# Swapping residues in a nanobody against a Sphingomonas NADPH-dependent oxidoreductase

Target, an NADPH-dependent oxidoreductase from Sphingomonas: MIRTAIIAGSQRPNAQSGKVAAFIAQAAAARGMAAETISLEHQPLPLWTDDPVALPAQDAAWAPLRATIEAADALVLVTPEWNGMVPPALKNFFLYCTGHELADRPAMIVAVSSGNGGSAPAAELRMSSTRDTQICYTPEQVIVRRVTEVLNGAEPASEDDAYIRFRIDYALAVLGEYALALRAVRASGVRRFDILPYGM

Starting nanobody, numbered sequentially along the chain: QVQLQESGGGLVQPGGSLRLSCIASGRTLSISVMGWFRQVPGKERTFVSGIRWYDDTLYYVNSVKGRFTISRDRAKNTVYLQMNSLKPEDTAVYYCAARDRPEQRTYWGQGTQVTVSS

Backbone model:
């Protein structure tokens, strides 16, 4: 059983990225994956800081999310595009993460756009979220464009809707194979966090 | 892993002094912040004082400013809290806390009791 953590990266109420995360959870379950969703709307993290006064609040907010991620074989990162960027809540989520949660775990990127965007936040995640987490993004990503027009019902409503549903299922199949393969990497003992706790 | 051991608590009269120590073991010098919190029964743990490791910025809650002094001994991996002019409202279990930068985890000691009473 592949355990999959789905991170819904918007803090906004009723965000379309939440709808997309829910669809992915159902699609993962249909493939025999055990999916658990972390919603950054409903499980917000305080803005990360090293001010010691913040430690108890940060710990209380982070501990349940950390437990879910540590148990996962794979991640799905659902990122809307805000001003061409990954949302602040998702960037903040990565400041809490380390190699202990994420190293050598495959992650599928799912970008979400109300229009024809979405490429920028996908690229941003690949550029800037790996150093101290050692997360392994899979090559197959999904960009859900015109998101209000797709993923709304049990059956596809259009050719575009059928297409994006197929892309999601295909990307999850790839993620599943990476999840199995990377279990071997994690079990190999190759990571020496006792000597090299950080990336470069 | 970081392990924290507090010492120096005890019973003291109002106006007295105590010095708390917290010794960190098993850690590298990658700790980002260390500090002290206190807890009275039935209430949440509250911040007392802290030190930011990389630049030695000192933090104090207003109620202890001028009475408590936090310091460290890098050679001994030890953080100290000098508590002067103690008041009955300072009575609490005092916990040492440290944030480990490589794991982004907070480690807590088991606590040391401070009791200020006549």
């Amino acid at each position: 059983m592949i355990r999959t953590a789905i991170i819904a990266g918007s803090q906004r109420p009723n965000a379309q990225s939440g709808k997309v995360a829910a669809f992915i959870a159902q699609a993962a379950a249909a493939r025999g994956m055990a999916a658990e969703t972390i919603s950054l709307e409903h499980q917000p993290l305080p803005l990360w800081t090293d001010d010691p006064v913040a430690l108890p609040a940060q710990d209380a907010a982070w501990a349940p999310l950390r437990a879910t991620i540590e148990a996962a074989d794979a991640l799905v990162l659902v990122t809307p595009e805000w001003n061409g960027m990954v949302p602040p809540a998702l960037k903040n989520f990565f400041l809490y993460c380390t190699g202990h949660e994420l190293a050598d775990r495959p992650a599928m990127i799912v970008a979400v756009s109300s229009g024809n965007g979405g490429s920028a936040p996908a690229a941003e995640l690949r550029m800037s979220s790996t150093r101290d987490t050692q997360i392994c993004y899979t090559p197959e990503q999904v960009i859900v464009r015109r998101v209000t027009e797709v993923l709304n019902g049990a059956e596809p409503a259009s050719e575009d809707d059928a297409y994006i549903r197929f892309r999601i299922d295909y990307a999850l199949a790839v993620l599943g194979e990476y999840a199995l393969a990377l279990r071997a990497v994690r079990a190999s003992g190759v990571r020496r966090f006792d000597i090299l706790p950080y990336g470069m | 892993q970081v392990q924290l051991q507090e010492s120096g608590g005890g019973l003291v009269q109002p106006g007295g002094s105590l010095r708390l120590s917290c010794i960190a073991s098993g850690r590298t010098l990658s700790i980002s912040v260390m500090g002290w919190f206190r807890q009275v029964p039935g209430k949440e743990r509250t911040f007392v004082s802290g030190i930011r490791w990389y630049d030695d910025t000192l933090y104090y809650v207003n109620s202890v400013k001028g009475r408590f002094t936090i310091s460290r001994d890098r050679a001994k991996n030890t953080v100290y809290l000098q508590m002067n002019s103690l008041k009955p409202e300072d009575t609490a279990v005092y916990y040492c806390a440290a944030r480990d930068r490589p794991e982004q985890r907070t480690y807590w000691g088991q606590g040391t009791q401070v009791t200020v009473s006549s």

All structures and outcomes here were computed from models of the binding interface, and none was measured.

## Trial 1: V33K/Q104I

V33K/Q104I gave a large predicted loss against the starting design, which remained the parent. In CDR1, V33 had rested against target P52. In CDR3, Q104 had contacted target W48 and T98 and hydrogen-bonded to the L95 backbone. The variant could not be placed reliably, so its contacts were unknown. Lysine brought a charge to a nonpolar contact and isoleucine offers no side-chain hydrogen bond, so either could have been costly.

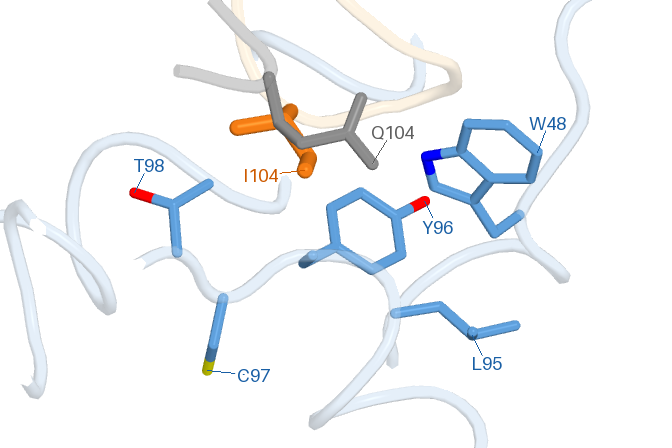
Q104I laid onto the parent's pose near target W48, L95 and T98, with the old side chain gray, the new one orange and target residues blue. In every panel, a dashed line is a polar contact in that particular model; only those that persist from model to model count as bonds in the text.

## Trial 2: Y59H/T106K

Y59H/T106K was predicted to impair binding severely. Y59 in CDR2 had lain against target D51 and P52, while T106 in CDR3 had touched target L55 and hydrogen-bonded to D59. No dependable model of the complex emerged. Lysine might seem a natural partner for the target's aspartate, but its long side chain may not have fitted where the compact threonine sat.

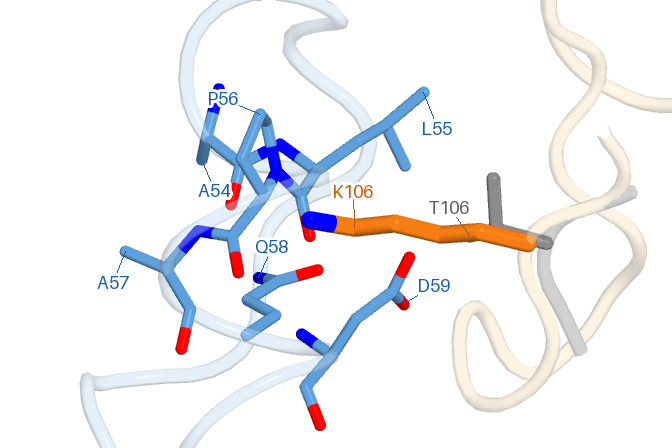
T106K laid onto the parent's pose near target L55, P56 and D59.

## Trial 3: S30F/G50W

Predicted affinity fell steeply with S30F/G50W. S30 in CDR1 had only grazed target Y198, and G50 in CDR2 had only grazed target P52. Large aromatic rings can fill gaps, but this variant had no trustworthy pose. A light contact need not mean spare room, and tryptophan in place of glycine may have crowded the target's proline.

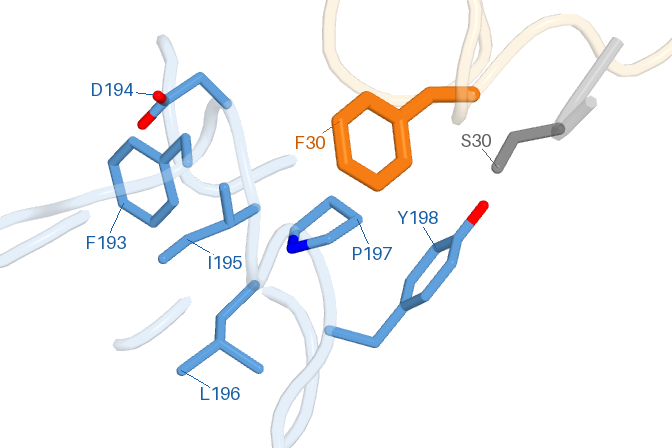
S30F beside target P197 and Y198.

## Trial 4: Y59T/E103M

Y59T/E103M left predicted affinity essentially unchanged, and the parent was kept. T59 only brushed target D51, giving up the tyrosine's contact with P52. In CDR3, M103 still leaned on target H100 but lacked the glutamate's hydrogen bond to it. Neither the ring nor that bond appeared essential, although the two swaps could have offset each other.

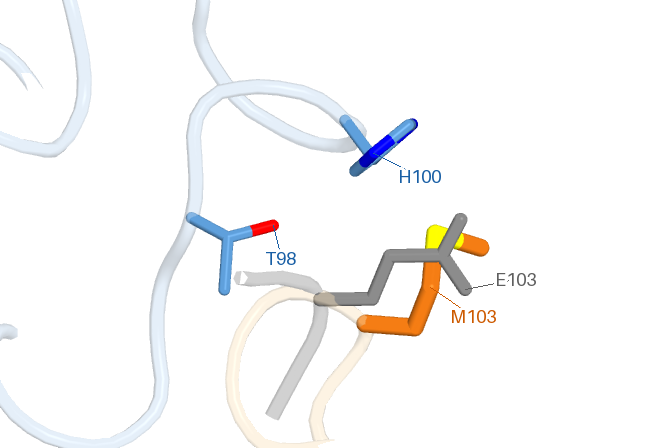
E103M beside target T98 and H100.

## Trial 5: S30P/E103D/R105Y

S30P/E103D/R105Y underperformed badly in silico. R105 in CDR3 had formed salt bridges with target E70 and E101, despite lying near the positively charged R66. Tyrosine could not replace those bridges, aspartate shortened the reach toward target H100, and proline restricted the CDR1 backbone near target Y198. With the binder's placement uncertain, these remained only possible causes.

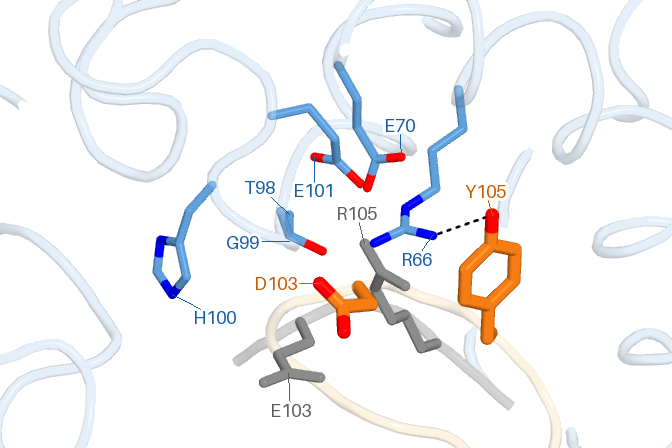
R105Y and E103D near target R66, E70, H100 and E101.

## Trial 6: S30D/Q104N

S30D/Q104N produced a clear predicted gain and became the parent. D30 made a hydrogen bond to target Y198, which serine had scarcely reached. N104 traded the glutamine's packing against target W48 and T98 for hydrogen bonds to W48 and the Y96 backbone, while keeping the bond to the L95 backbone.

The shorter amide seemed well spaced for these polar groups, and a carboxylate is a good acceptor for a tyrosine hydroxyl. The pair came out ahead even though binder E103 lost its hydrogen bond to target H100, but neither swap was tested alone.

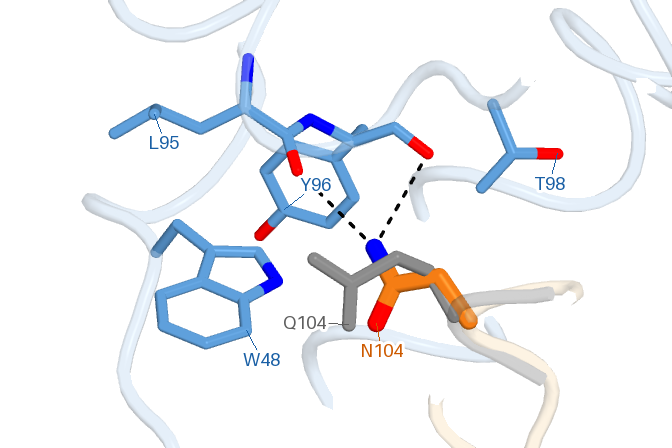
Q104N among target W48, L95, Y96 and T98.

## Trial 7: T28V/G50R

T28V/G50R was expected to hurt binding greatly. T28 in CDR1 had touched target D194, and valine kept its shape while removing the hydroxyl. Arginine put a long, charged side chain where G50 had just reached target P52. As with tryptophan there, no reliable pose resulted, which suggested limited room at binder position 50 without proving it.

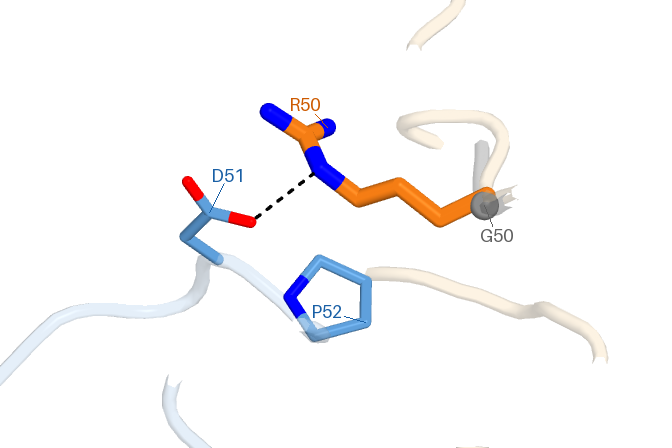
G50R next to target D51 and P52.

## Trial 8: R99Q/N104F

With R99Q/N104F, predicted affinity dropped sharply. R99 in CDR3 had lain along target L55 and hydrogen-bonded to Q58 and the T49 backbone. Glutamine was shorter and uncharged, and phenylalanine could not reproduce the side-chain bonds from N104 to target W48, L95 and Y96. The complex could not be modelled with confidence, perhaps because both CDR3 anchors were disturbed together.

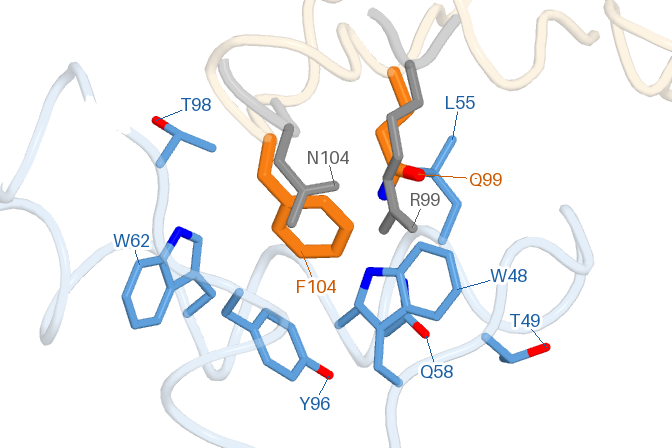
N104F and R99Q near target W48, T49, L55, Q58 and Y96.

## Trial 9: Y59S/E103Q/T106R

A large predicted loss followed Y59S/E103Q/T106R, and the binder found no convincing position. Y59 had covered target D51 and P52, E103 had only skimmed target T98, H100 and E101, and T106 had sat against target L55 and D59. Since positions 59 and 103 had tolerated other swaps in trial 4, suspicion fell mainly on the long arginine at 106.

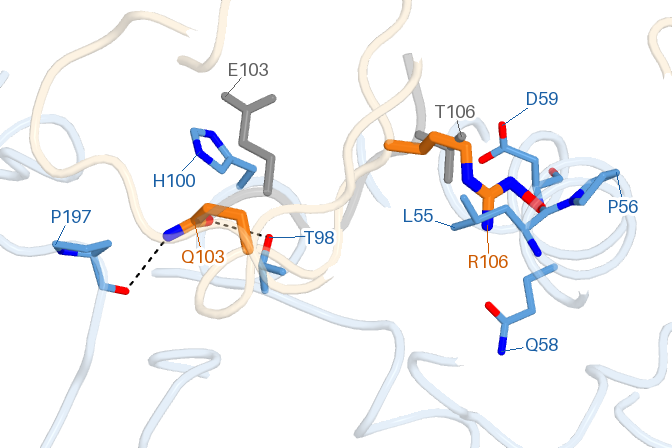
T106R and E103Q near target L55, D59, T98 and H100.

## Trial 10: R52K/R99H/N104M

R52K/R99H/N104M fell far short of the parent in silico. In CDR2, K52 kept the salt bridge to target D50 but lost the arginine's packing there. H99 contacted target W48 and L55 without the bonds to T49 and Q58. M104 touched target W48 and T98 but made none of the asparagine's hydrogen bonds.

Binder Y59 also lost contact with target D51, while binder R27 and T28 gained contacts with target D194. Nonpolar contact apparently did not make up for the polar bonds given up across CDR3.

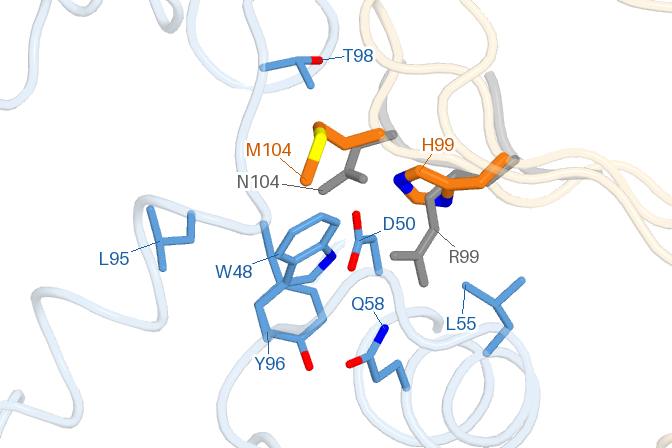
N104M and R99H near target W48, L55, Q58, Y96 and T98.

## Trial 11: V33P/G50P/R99S

V33P/G50P/R99S was predicted to weaken binding substantially. V33 had touched target D50 and P52, with binder G50 just reaching the same proline. The new prolines may have distorted the strands that present CDR1 and CDR2, and serine was probably too short to span target T49, L55 and Q58 as R99 had. No credible pose was available to check either idea.

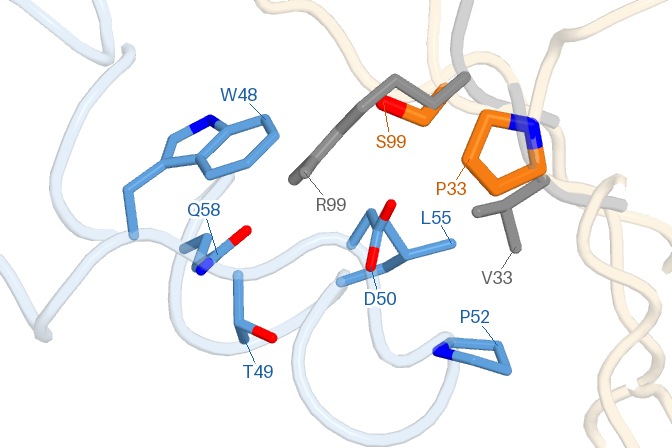
R99S and V33P laid onto the parent's pose near target D50, P52, L55 and Q58.

## Trial 12: D30Y/Y59F/R105D

Predicted affinity declined with D30Y/Y59F/R105D. F59 preserved the tyrosine's contacts with target D51 and P52, and D105 turned a like-charge encounter with target R66 into a salt bridge. Binder E103 also gained hydrogen bonds to target R66 and H100.

However, Y30 lay against target P197 instead of bonding to Y198, and binder R101 lost its contact with Y198 too. Letting go of that tyrosine may have outweighed the better charge pairing.

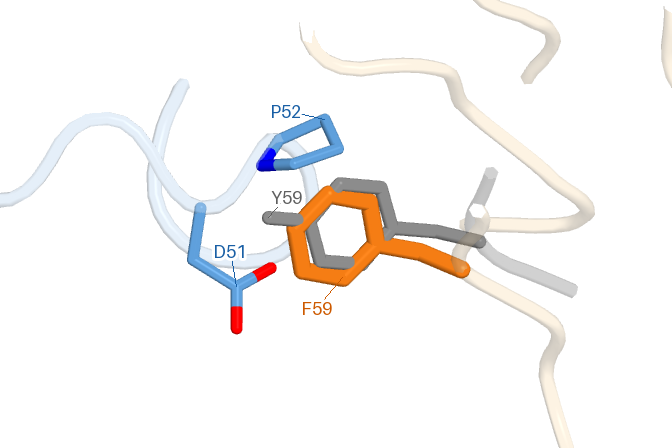
Y59F against target D51 and P52.

## Trial 13: R99K/R105K

R99K/R105K underperformed the parent in silico, although both swaps conserved charge. K99 still touched target L55 but lost the hydrogen bonds to T49 and Q58. K105 remained near the like charge of target R66 while losing the arginine's packing against it. Lysine lacks arginine's broad guanidinium group, and here it seemed to surrender contacts without adding any.

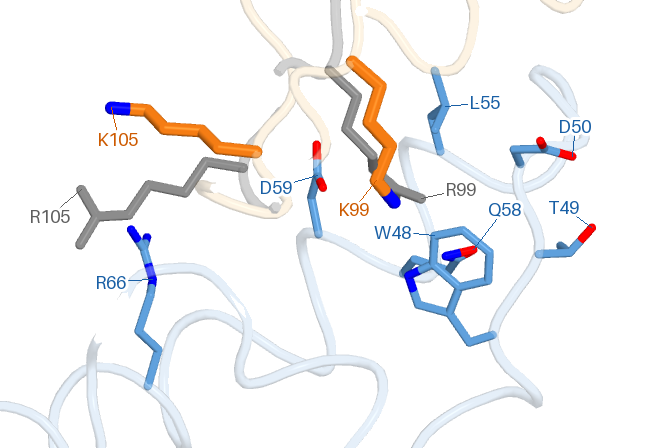
R99K and R105K near target T49, L55, Q58 and R66.

## Trial 14: S32I/R99K/P102A

S32I/R99K/P102A plainly outperformed the parent in silico and replaced it. S32 in CDR1 had made no consistent contact, whereas I32 settled against target W48 and D50. K99 again lacked the arginine's hydrogen bonds, but now reached target W48 as well as L55. In CDR3, A102 touched both target P197 and Y198, where proline had touched only P197.

Framework W108 gained a hydrogen bond to target D59. Against that, binder N104 lost its bond to the target L95 backbone, and binder R101 came near the like charge of target R131. R99K had now appeared in both a loss and a gain, so its company evidently mattered. Fuller nonpolar coverage of target W48 was a plausible explanation.

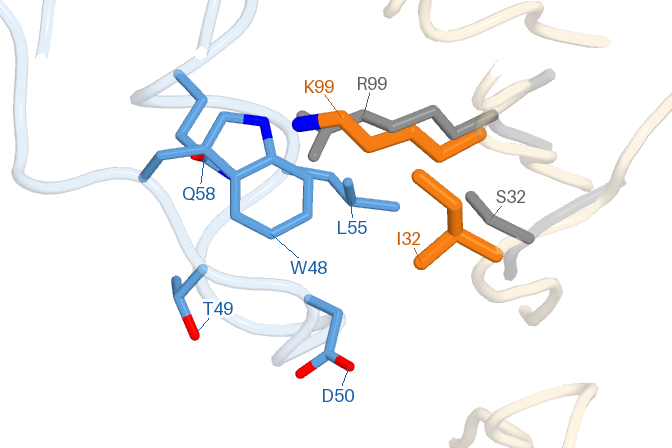
R99K and S32I near target W48, D50 and L55.

## Trial 15: D30Q/Y59R

D30Q/Y59R was expected to hurt binding considerably. Q30 kept the hydrogen bond to target Y198 and added packing, while R59 retained contact with target P52 and formed a salt bridge with D51. These local contacts did not explain the loss.

Changes elsewhere may have contributed. Binder K99 slipped off target W48, and binder W108 lost its bond to target D59. Binder R27 gained a salt bridge with target D194 but also approached the like-charged R192.

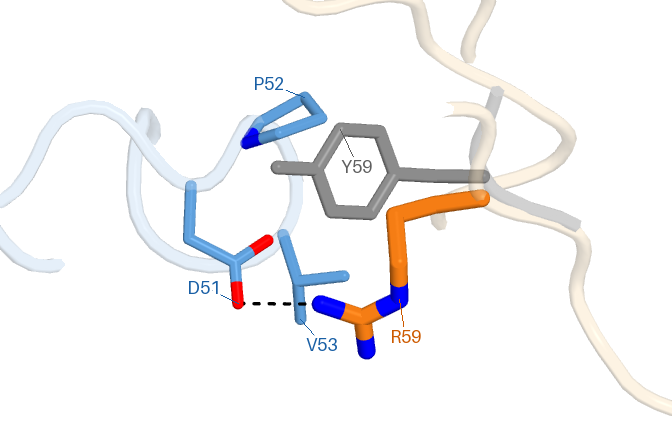
Y59R beside target D51, P52 and V53.

## Trial 16: D30N/R52L

D30N/R52L led to a large predicted loss. N30 still hydrogen-bonded to target Y198 and also lay against it, but L52 could only touch target D50, where arginine had formed a salt bridge. Binder I32, A102 and E103 lost contacts with target D50, Y198 and H100, respectively, while binder T28 gained one with target D194. Leaving D50 without its charged partner was a likely cost, although removing the charge at position 30 may also have mattered.

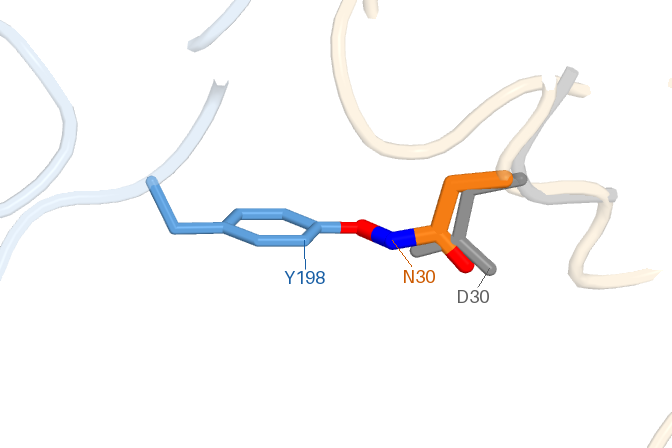
D30N next to target Y198.

## Trial 17: K99W/T106K

Predicted affinity fell heavily with K99W/T106K, and the parent stayed. K99 had fitted against target W48 and L55, with T106 against target L55 and D59. Both replacements added bulk around the same target leucine, and the resulting pose was unreliable. Crowding was a reasonable guess, consistent with the earlier losses involving long side chains at binder position 106.

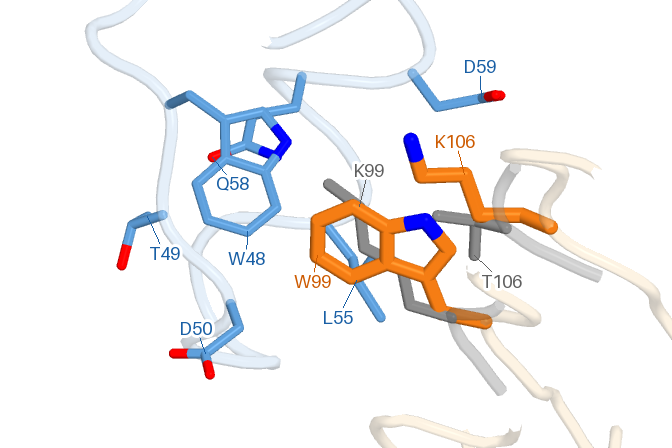
K99W and T106K near target W48, L55, Q58 and D59.

## The resulting design

The best design came from trial 14 and carried S30D/S32I/R99K/P102A/Q104N. It outperformed the starting nanobody in silico, and its interface was predicted with moderate confidence.

Final sequence: QVQLQESGGGLVQPGGSLRLSCIASGRTLDIIVMGWFRQVPGKERTFVSGIRWYDDTLYYVNSVKGRFTISRDRAKNTVYLQMNSLKPEDTAVYYCAAKDRAENRTYWGQGTQVTVSS

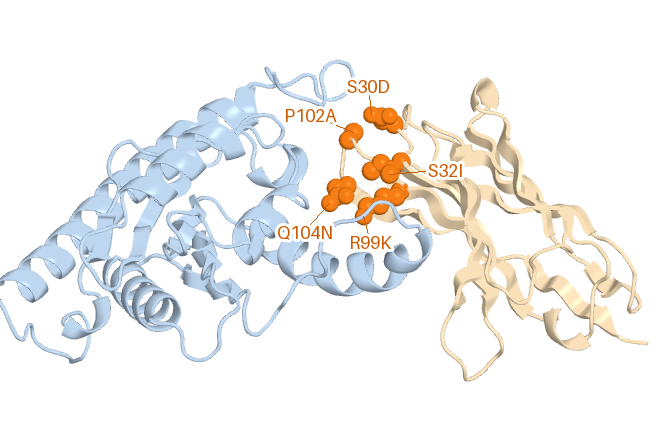
The whole final complex, with the target pale blue, the binder pale orange and the side chains that differ from the start as orange spheres.

## What this target wants from a binder

The predictions favored nonpolar coverage of target W48 and the helical stretch containing P52, V53, L55 and P56. Binder I32 and K99 covered W48, while V33, F37, F47, Y59, K99, T106 and W108 lined the helix. Position 99 did best with a long, positively charged side chain, either arginine or, alongside I32 and A102, lysine. The small A102 fitted against target P197 and Y198.

Around that surface, the models favored well-placed polar partners: aspartate at binder position 30 for target Y198, arginine at 52 for target D50, and asparagine at 104 for target W48 and the Y96 backbone. Binder R101 paired with target D132, and binder W108 hydrogen-bonded to target D59. Positions 59 and 103 showed some tolerance, accepting threonine and methionine together.

The predictions disfavored variants with anything larger than glycine at binder position 50, long basic residues at 106, nonpolar residues at 104, or prolines at 30 or 33. New salt bridges from positions 59 and 105 did not bring a gain when contacts slipped elsewhere. Because every swap came with others, these preferences are inferences from combinations, and they point to adding close-fitting contacts while preserving the hold on target W48, D50 and Y198.